The target is a PD-(D/E)XK endonuclease domain-containing protein from bacteria, a member of a superfamily best known for enzymes that cut nucleic acids. The binder is an 81-residue minibinder. Structures and outcomes alike come from computation; nothing here was measured, and whether any of these designs binds is unknown.

Target sequence: METKRTNKNNVGNAGEYYMAARLSAENFIATITLGRAERYDILAVSPKGRTVKISVKTRYDIKYSPNIFWLGKKDENKSDTDSYYAFVRLKEFKGEPDFWIVPASVVAKITKKSYKHRIEGESVRKETKRKDTTIRNFHLKKVPGYPGDREKQIEKYKGNIGLLK

Starting binder sequence: HDDDDDDRVDSLIARWLRFVLRNQIPQLREIAKFVKNPGDRFRIRRELDSIRRELDSLPPDSSLADLEVLRRKLRKVAREF

Predicted structure:
């Protein structure tokens, strides 16, 4: 008998399974941790023997902020050179997922600048936003009012499993 | 999304997970050759072979839940490396 499932649980797991499959197709040994005790979702060993730690962030929707990923305060402090994020857009399973492989140091730098800009530029009050001190946003596209071309800035990370080798 | 879309989504996720499991087991089995303790090496090899047989016995349309059981077993083995 099918028990009730939440789309958020399936979405999170789906991105991890997709990334593990993509890595496996490139001959990585990709172990999905799913554990609360670890600061990453995938531990992967490249064909060249390099070990990397990957945090997977997943978006399901096409319509509702499909280009924004929510991060925690802990994500802005990752700086080790073997840590990466995989940002996955599932696109409601209506096509091949998109993904970006981004070094953790780059994500930390971008999220710190984006958070500082948001806090200084406007006040945002939402029902769940008491934790603005703990929530960070990572944008795939232009951030309103924020200078720079985010799409161009992250273009080199799109689909780039080569960064992990 | 209705129930039909959820079943389709679960089937797609299951296919990805089955692919991961099918590839990961032989990779871990190859690495197990370098486990120094002979008793641990033998036990790990048996567990990997058992997981492989369970995976091979699952029908192609097996539920995501069934595959998740195997993923968790493989995860426990992988932690020993």
């Amino acid at each position: 008998m099918e028990t009730k499932r939440t789309n958020k649980n399936n979405v999170g797991n789906a991105g991890e399974y997709y990334m593990a499959a993509r890595l496996s197709a490139e001959n990585f040994i990709a172990t999905i941790t799913l554990g609360r005790a670890e600061r990453y979702d995938i531990l992967a060993v490249s064909p060249k023997g390099r070990t990397v730690k990957i945090s997977v962030k997943t978006r399901y929707d096409i319509k509702y902020s499909p280009n924004i990923f929510w991060l925690g305060k802990k994500d802005e402090n990752k700086s080790d050179t073997d840590s990466y994020y995989a940002f996955v857009r599932l696109k409601e399973f209506k096509g091949e997922p998109d993904f970006w492989i981004v070094p953790a140091s780059v994500v930390a730098k971008i999220t710190k600048k984006s958070y500082k800009h948001r806090i200084e530029g406007e006040s945002v009050r939402k029902e769940t936003k008491r934790k603005d001190t703990t929530i960070r946003n990572f944008h795939l596209k232009k951030v309103p009012g924020y200078p720079g071309d985010r799409e161009k800035q992250i273009e080199k990370y799109k689909g780039n499993i080569g960064l992990l080798k | 999304h209705d129930d039909d879309d959820d079943d389709r989504v679960d089937s797609l996720i299951a296919r990805w997970l089955r692919f991961v499991l099918r590839n990961q087991i032989p990779q871990l089995r190859e690495i197990a050759k370098f486990v120094k303790n002979p008793g641990d090496r033998f036990r790990i090899r048996r567990e990997l072979d058992s997981i492989r047989r369970e995976l091979d016995s699952l029908p192609p349309d097996s539920s995501l839940a069934d595959l998740e059981v195997l993923r968790r077993k493989l995860r426990k083995v992988a932690r020993e490396f």

The site on the target is centered on a helix running from N10 to A25, with N10, N13, A14, Y17, Y18, A20, A21, S24 and A25 available to a partner. Beside it lie the strand residues I29 to I32 and loop residues including R5, N27, F28, Y60, E92 and F93. The surface is therefore mixed: small alanines, exposed aromatic rings, and polar groups around them. The binder meets it mostly with its first helix, which contributes residues from R8 to Q27, while E68, R71 and R75 reach in from its third helix. The starting design is the first reference.

**Design 1: D6N/R71T**

Entry for the D6N/R71T variant: predicted to be an equivalent binder, so the reference was unchanged. Binder D6, near the start of helix 1, had come only marginally close to target N7, and N6 made no lasting contact. On helix 3, R71 had lain against target Y17 and L34, whereas T71 reached neither. The lost contacts probably contributed little.

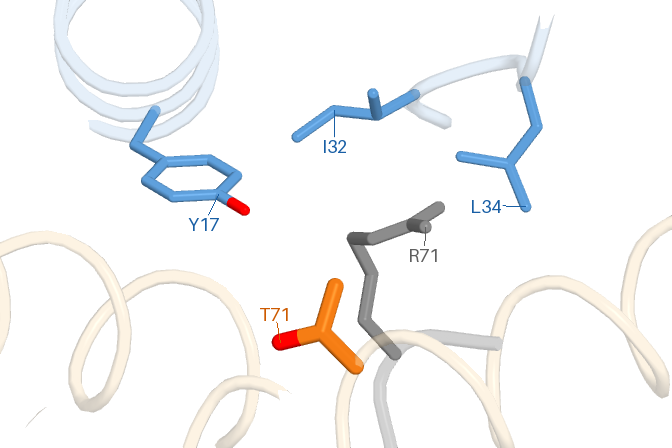
R71T on the binder, with the old side chain in gray, the new one in orange, and target residues Y17, I32 and L34 in blue. Each close-up shows one of several predicted models, with close polar atoms joined by dashes; the text follows the consensus of the predictions, so the two can differ.

**Design 2: L12Q**

The L12Q variant's predicted affinity probably rises above that of the reference, and Q12 was carried forward. Position 12 lies on helix 1, facing target F93. Leucine packed against that ring, and so did glutamine, so the contacts alone do not explain the gain. One inference is that a polar side chain suits this spot beside F93 better than a purely greasy one.

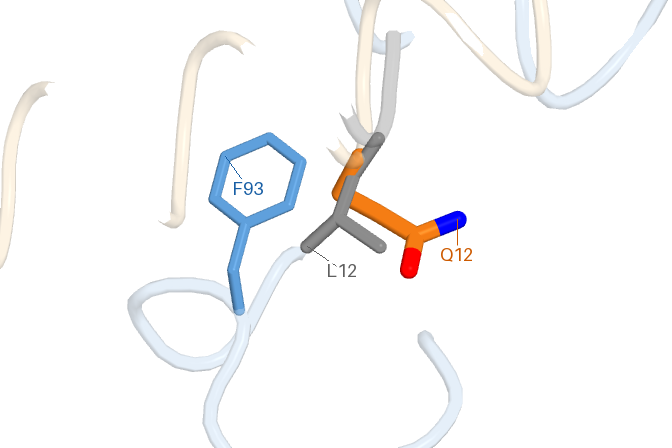
L12Q on the binder, shown with target residue F93.

**Design 3: V9I/W16Y**

With V9I/W16Y, the binder is predicted to be likely better than the reference, and both substitutions were kept. V9 had packed on target F93; I9 packed on N10 and Y60 instead. W16 had covered target Y17, Y18, L90, F93 and P97; Y16 kept Y17, Y18 and F93, gave up L90 and P97, and added A21. The whole pose shifted. Binder D5 and R8 both gained hydrogen bonds to Y60, while R8 lost its bond to the backbone of F93 and I13 lost its packing there. Tyrosine is smaller than tryptophan but still aromatic, which may have allowed the shift, though the pair was not separated.

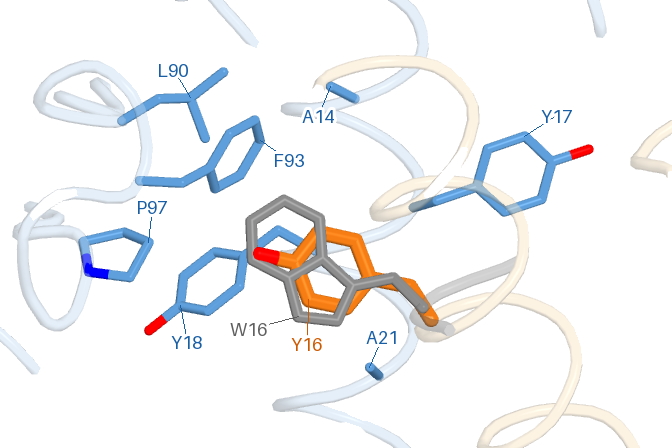
W16Y on the binder, shown with target residues A14, Y17, Y18, A21, L90, F93 and P97.

**Design 4: Q12M/R71V**

Entry for the Q12M/R71V variant: predicted to be an impaired binder, so Q12 and R71 stayed in the reference. M12 still packed on target F93, as Q12 had. V71 lost the contact that R71 made with target Y17, and binder Q27 lost its hydrogen bond to the backbone of F28. Methionine removes glutamine's polarity beside F93, a possible reason, but this design cannot say which substitution mattered.

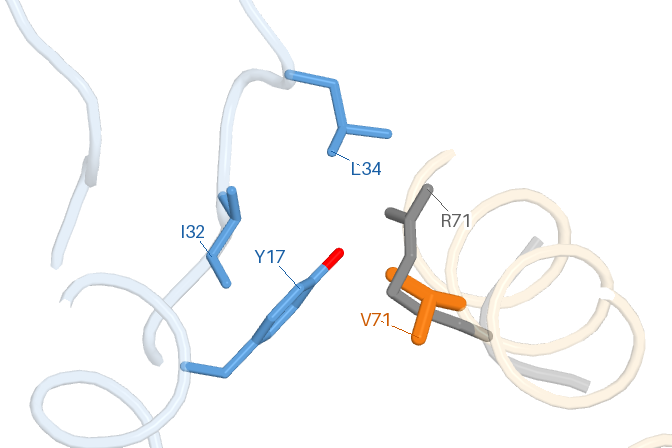
R71V on the binder, shown with target residues Y17, I32 and L34.

**Design 5: D10R/V20F**

The D10R/V20F variant's predicted affinity probably rises above that of the reference, and both substitutions were carried forward. D10 had hydrogen-bonded to target N10; R10 merely came near R5 and N10. At position 20, in the middle of helix 1, valine had packed on target A20 and A21, and phenylalanine packed on A20 and A30. Nearby, binder N23 gained a hydrogen bond to S24, and Q24 gained packing on S24 and a bond to the backbone of F28. Y16 lost A21, and Q27 lost its bond to the F28 backbone. The larger hydrophobic ring probably covers the alanine surface more fully, although D10R was not tested apart from it.

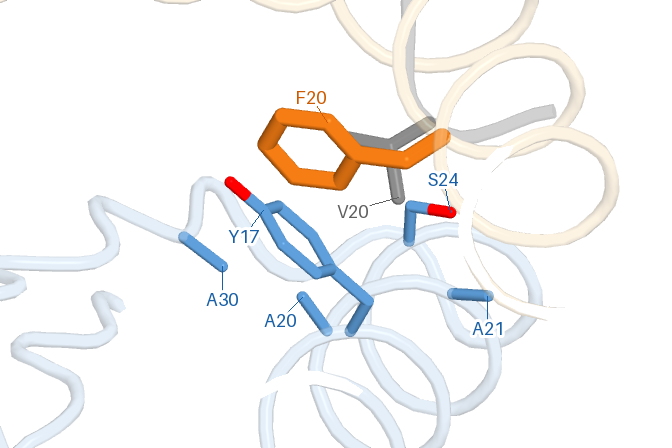
V20F on the binder, shown with target residues Y17, A20, A21, S24 and A30.

**Design 6: Q27N/R75N**

With Q27N/R75N, the binder is predicted to be likely better than the reference, and both asparagines were kept. Binder Q27 had bonded to the S24 backbone and to target N27, and had packed on I29. Binder N27 bonded to the backbones of S24 and F28 and packed on target N27. On helix 3, R75 had only packed on target T31, while N75 hydrogen-bonded to it. F20 also gained A21, and N23 gained A25; R8 lost its bond to Y60, and Q24 lost its contacts with S24 and F28. Small, uncharged polar side chains plausibly suit this polar edge, but the credit cannot be divided.

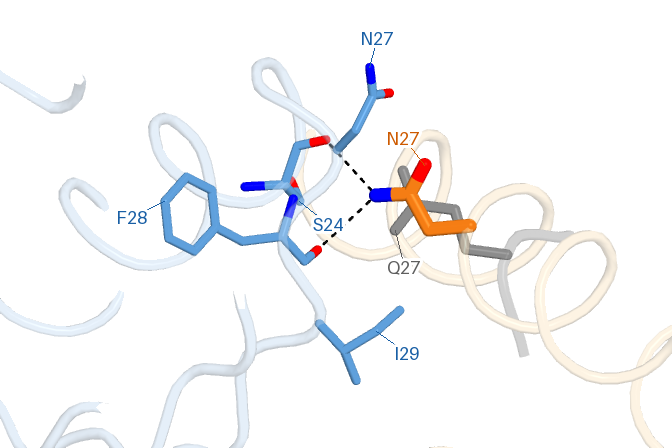
Q27N on the binder, shown with target residues S24, N27, F28 and I29.

**Design 7: I13L/Q24H**

Entry for the I13L/Q24H variant: predicted to be a much impaired binder, so the reference stood. I13 had packed on target N10, N13, A14 and Y17; L13 kept all but N10. Q24 had packed on I29 and bonded to the backbone of A30, whereas H24 only skirted S24, I29 and A30. Binder N23 lost its bond to S24, while D6 gained one to N7. Losing the Q24 hydrogen bond may have hurt, but these changes look modest for so large a predicted drop.

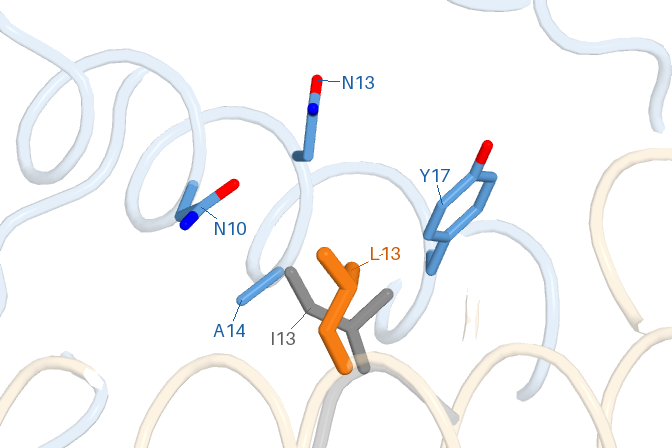
I13L on the binder, shown with target residues N10, N13, A14 and Y17.

**Design 8: R8D/Q24H**

The R8D/Q24H variant's predicted affinity probably sinks below that of the reference, which was retained. R8 had hydrogen-bonded to the backbone of target E92; D8 only came near F93. H24 again lost the packing on I29 and the bond to the A30 backbone. Elsewhere, D5 let go of Y60 and N23 lost its bond to S24. Loss of polar contacts at both positions is a plausible reason, but the two remain entangled here.

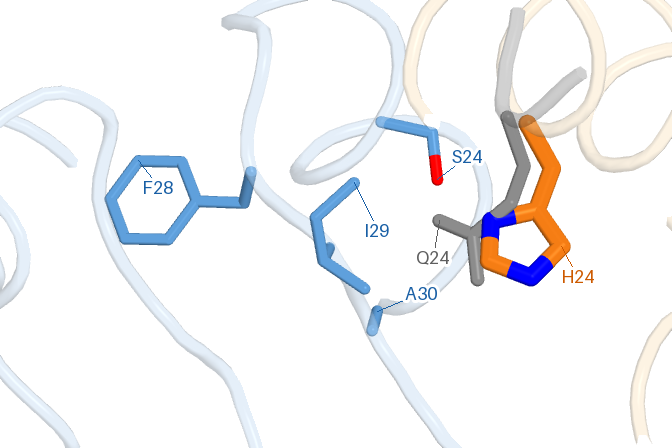
Q24H on the binder, shown with target residues S24, F28, I29 and A30.

**Design 9: D6E**

With D6E, the binder is predicted to be likely on par with the reference, and D6 was retained. D6 had only come near target R5; the longer E6 packed on N7, and binder R8 gained a hydrogen bond to Y60. Glutamate keeps the same negative charge, which may be why so little changed.

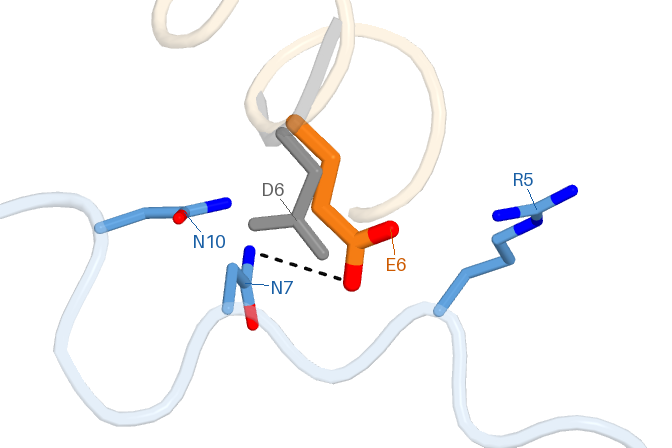
D6E on the binder, shown with target residues R5, N7 and N10.

**Design 10: R8D**

Entry for the R8D variant: predicted to be an equivalent binder, so R8 stayed. As before, D8 gave up the bond to the E92 backbone and only neared F93. D5 lost its hydrogen bond to Y60, while D6 gained one to target N10, which may have offset the losses. Because R8D alone was predicted to be nearly neutral, the decline of design 8 points more toward Q24H.

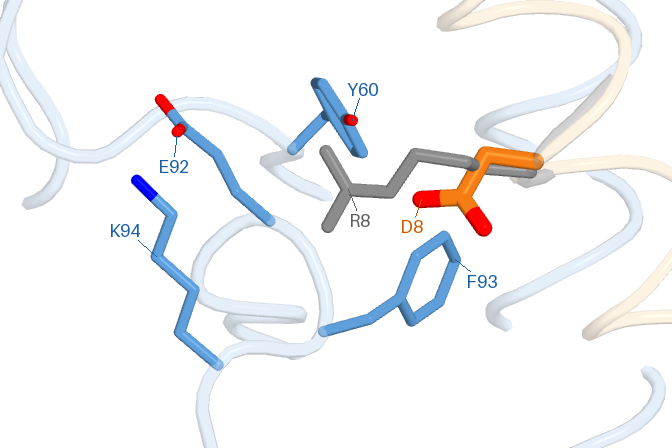
R8D on the binder, shown with target residues Y60, E92, F93 and K94.

**Design 11: F19M**

The F19M variant's predicted affinity probably stays level with that of the reference, and F19 was kept. F19 had packed on target A21 and A25, while M19 made only light contact near A21 and S24. Since methionine is also hydrophobic, the position may simply need a greasy side chain, or it may matter little.

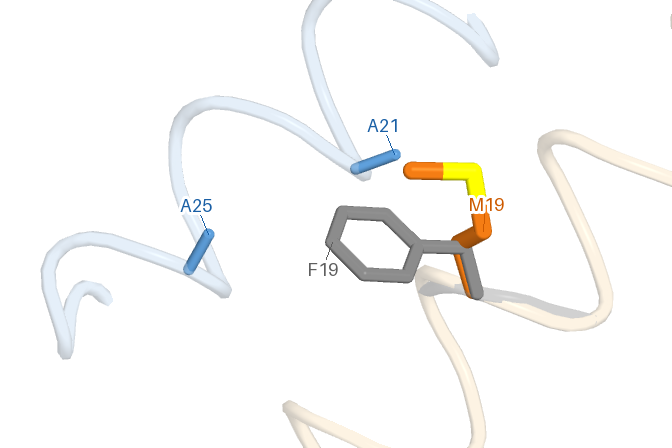
F19M on the binder, shown with target residues A21 and A25.

**Design 12: L17M/E30R**

With L17M/E30R, the binder is predicted to be likely on par with the reference, which did not change. L17 and M17 both packed on target Y17, one hydrophobic side chain standing in for another. E30, toward the end of helix 1, had no lasting contact, and R30 only approached target N27.

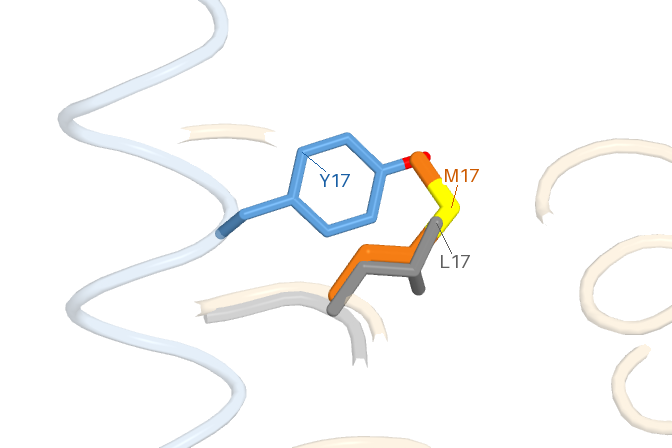
L17M on the binder, shown with target residue Y17.

**Design 13: F20D/N23W**

Entry for the F20D/N23W variant: predicted to be a severely impaired binder, so the reference held. F20 had packed on target A20, A21, S24 and A30; N23 had bonded to S24 and packed on S24 and A25. The model could not place the variant reliably, so its new contacts cannot be read. A charged aspartate is probably a poor replacement for a ring on this alanine surface, but N23W may have contributed.

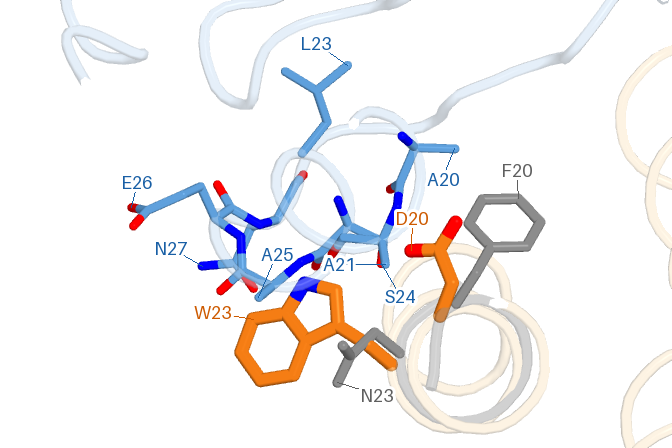
F20D and N23W laid onto the earlier design's pose, with target residues A20, A21, L23, S24, A25, E26 and N27.

**Design 14: N23T/Q24W**

The N23T/Q24W variant's predicted affinity probably sinks far below that of the reference, which remained in place. T23 kept packing on target S24 but lost the hydrogen bond there and the contact with A25. W24 kept the bond to the A30 backbone and packed on T31 rather than I29. D5 lost Y60 and I9 lost N10, despite new contacts from D6 to N7, R8 to Y60 and F20 to I32. Tryptophan's bulk may have disturbed the fit, but the contacts do not settle it.

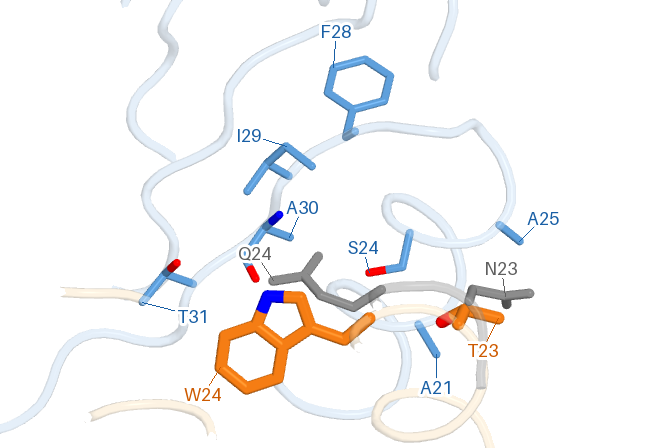
Q24W and N23T on the binder, shown with target residues A21, S24, A25, F28, I29, A30 and T31.

**Design 15: Y16I/F20D**

With Y16I/F20D, the binder is predicted to be likely much poorer than the reference, so both aromatics stayed. Y16 had packed on target Y17, Y18 and F93, and F20 on A20, A21, S24 and A30. Again, no trustworthy placement emerged. The pair removes two aromatic rings and adds a charge, a plausible reason for the drop, though neither change was isolated.

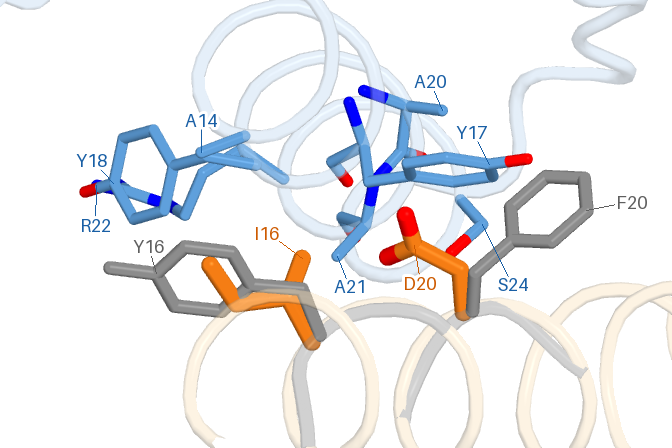
Y16I and F20D laid onto the earlier design's pose, with target residues A14, Y17, Y18, A20, A21, R22 and S24.

**Design 16: R8M/I9Y**

Entry for the R8M/I9Y variant: predicted to be an impaired binder, so R8 and I9 were retained. M8 lost the bond to the E92 backbone and only came near Y60 and F93. Y9 kept I9's contacts with N10, Y60 and F93 and added V11. Yet D5 lost Y60, and I13 lost N13. The larger tyrosine may have crowded its neighbors, but R8M could also have played a part.

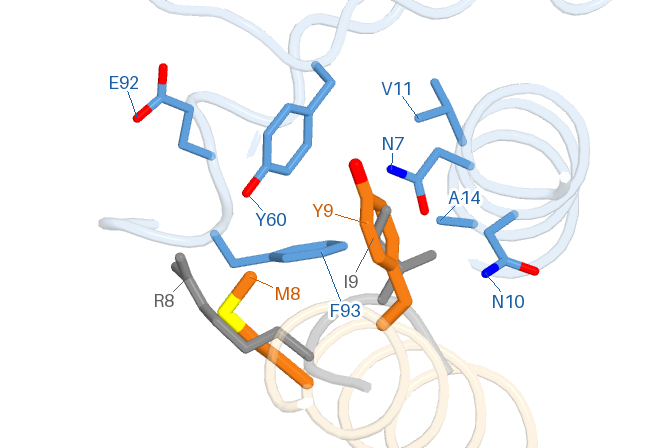
I9Y and R8M on the binder, shown with target residues N7, N10, V11, A14, Y60, E92 and F93.

**Design 17: E68R/R71V**

The E68R/R71V variant's predicted affinity probably stays level with that of the reference, which was left as it was. R68 kept the hydrogen bond to target Y17 that E68 had made. V71 packed on L34 instead of Y17. F20 gained I32 and N75 gained a bond to the I32 backbone, while N23 lost its bond to S24; these changes may roughly balance. This result also makes R71V a less likely source of the decline in design 4.

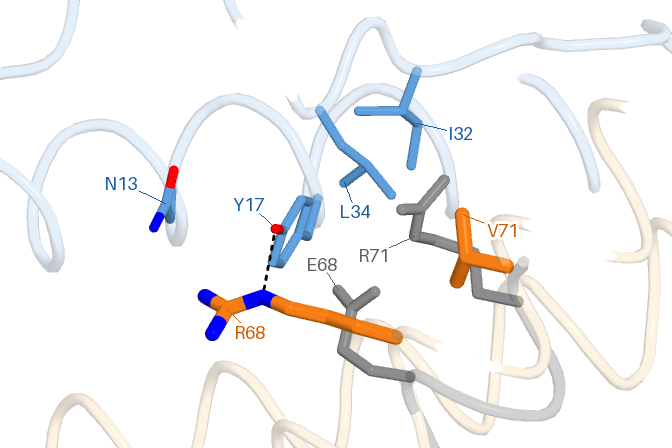
R71V and E68R on the binder, shown with target residues N13, Y17, I32 and L34.

The overall best is the reference from design 6, which carries L12Q, V9I, W16Y, D10R, V20F, Q27N and R75N. It is predicted to bind far better than the starting design.

Final binder sequence: HDDDDDDRIRSQIARYLRFFLRNQIPNLREIAKFVKNPGDRFRIRRELDSIRRELDSLPPDSSLADLEVLRRKLNKVAREF

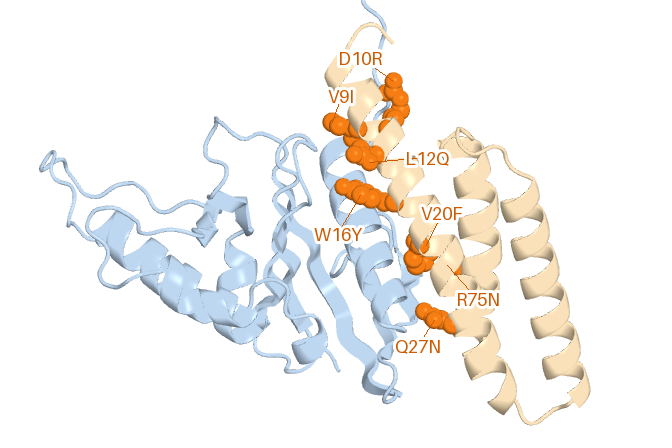
The whole final complex, with the target in pale blue, the binder in pale orange, and side chains that differ from the start as orange spheres.

**What this target wants from a binder**

The predictions favor one binder helix laid along the target's N10 to A25 helix, hydrophobic where it meets alanines and aromatic rings and polar at the edges. Position 20 favors a large hydrophobic side chain: phenylalanine arrived with a gain, and aspartate appeared in two severe declines, always with a partner. Position 16 favors tyrosine, and position 9 isoleucine, though each was tested only in pairs. At position 12, glutamine was predicted to beat leucine on its own, and methionine probably does worse.

Position 24 is best left as glutamine, which packs on I29 and bonds to the A30 backbone; histidine there accompanied two declines and tryptophan a third. Isoleucine at 13 and asparagine at 23 are sensible to keep, although their own contributions remain unresolved. Asparagines at 27 and 75 suit the polar rim as a pair. Positions 6, 8, 17, 19, 68 and 71 look more forgiving in the predictions, so they are reasonable places to vary. Above all, the predictions advise against placing a charge on the alanine surface, and against judging a substitution by its number of contacts alone.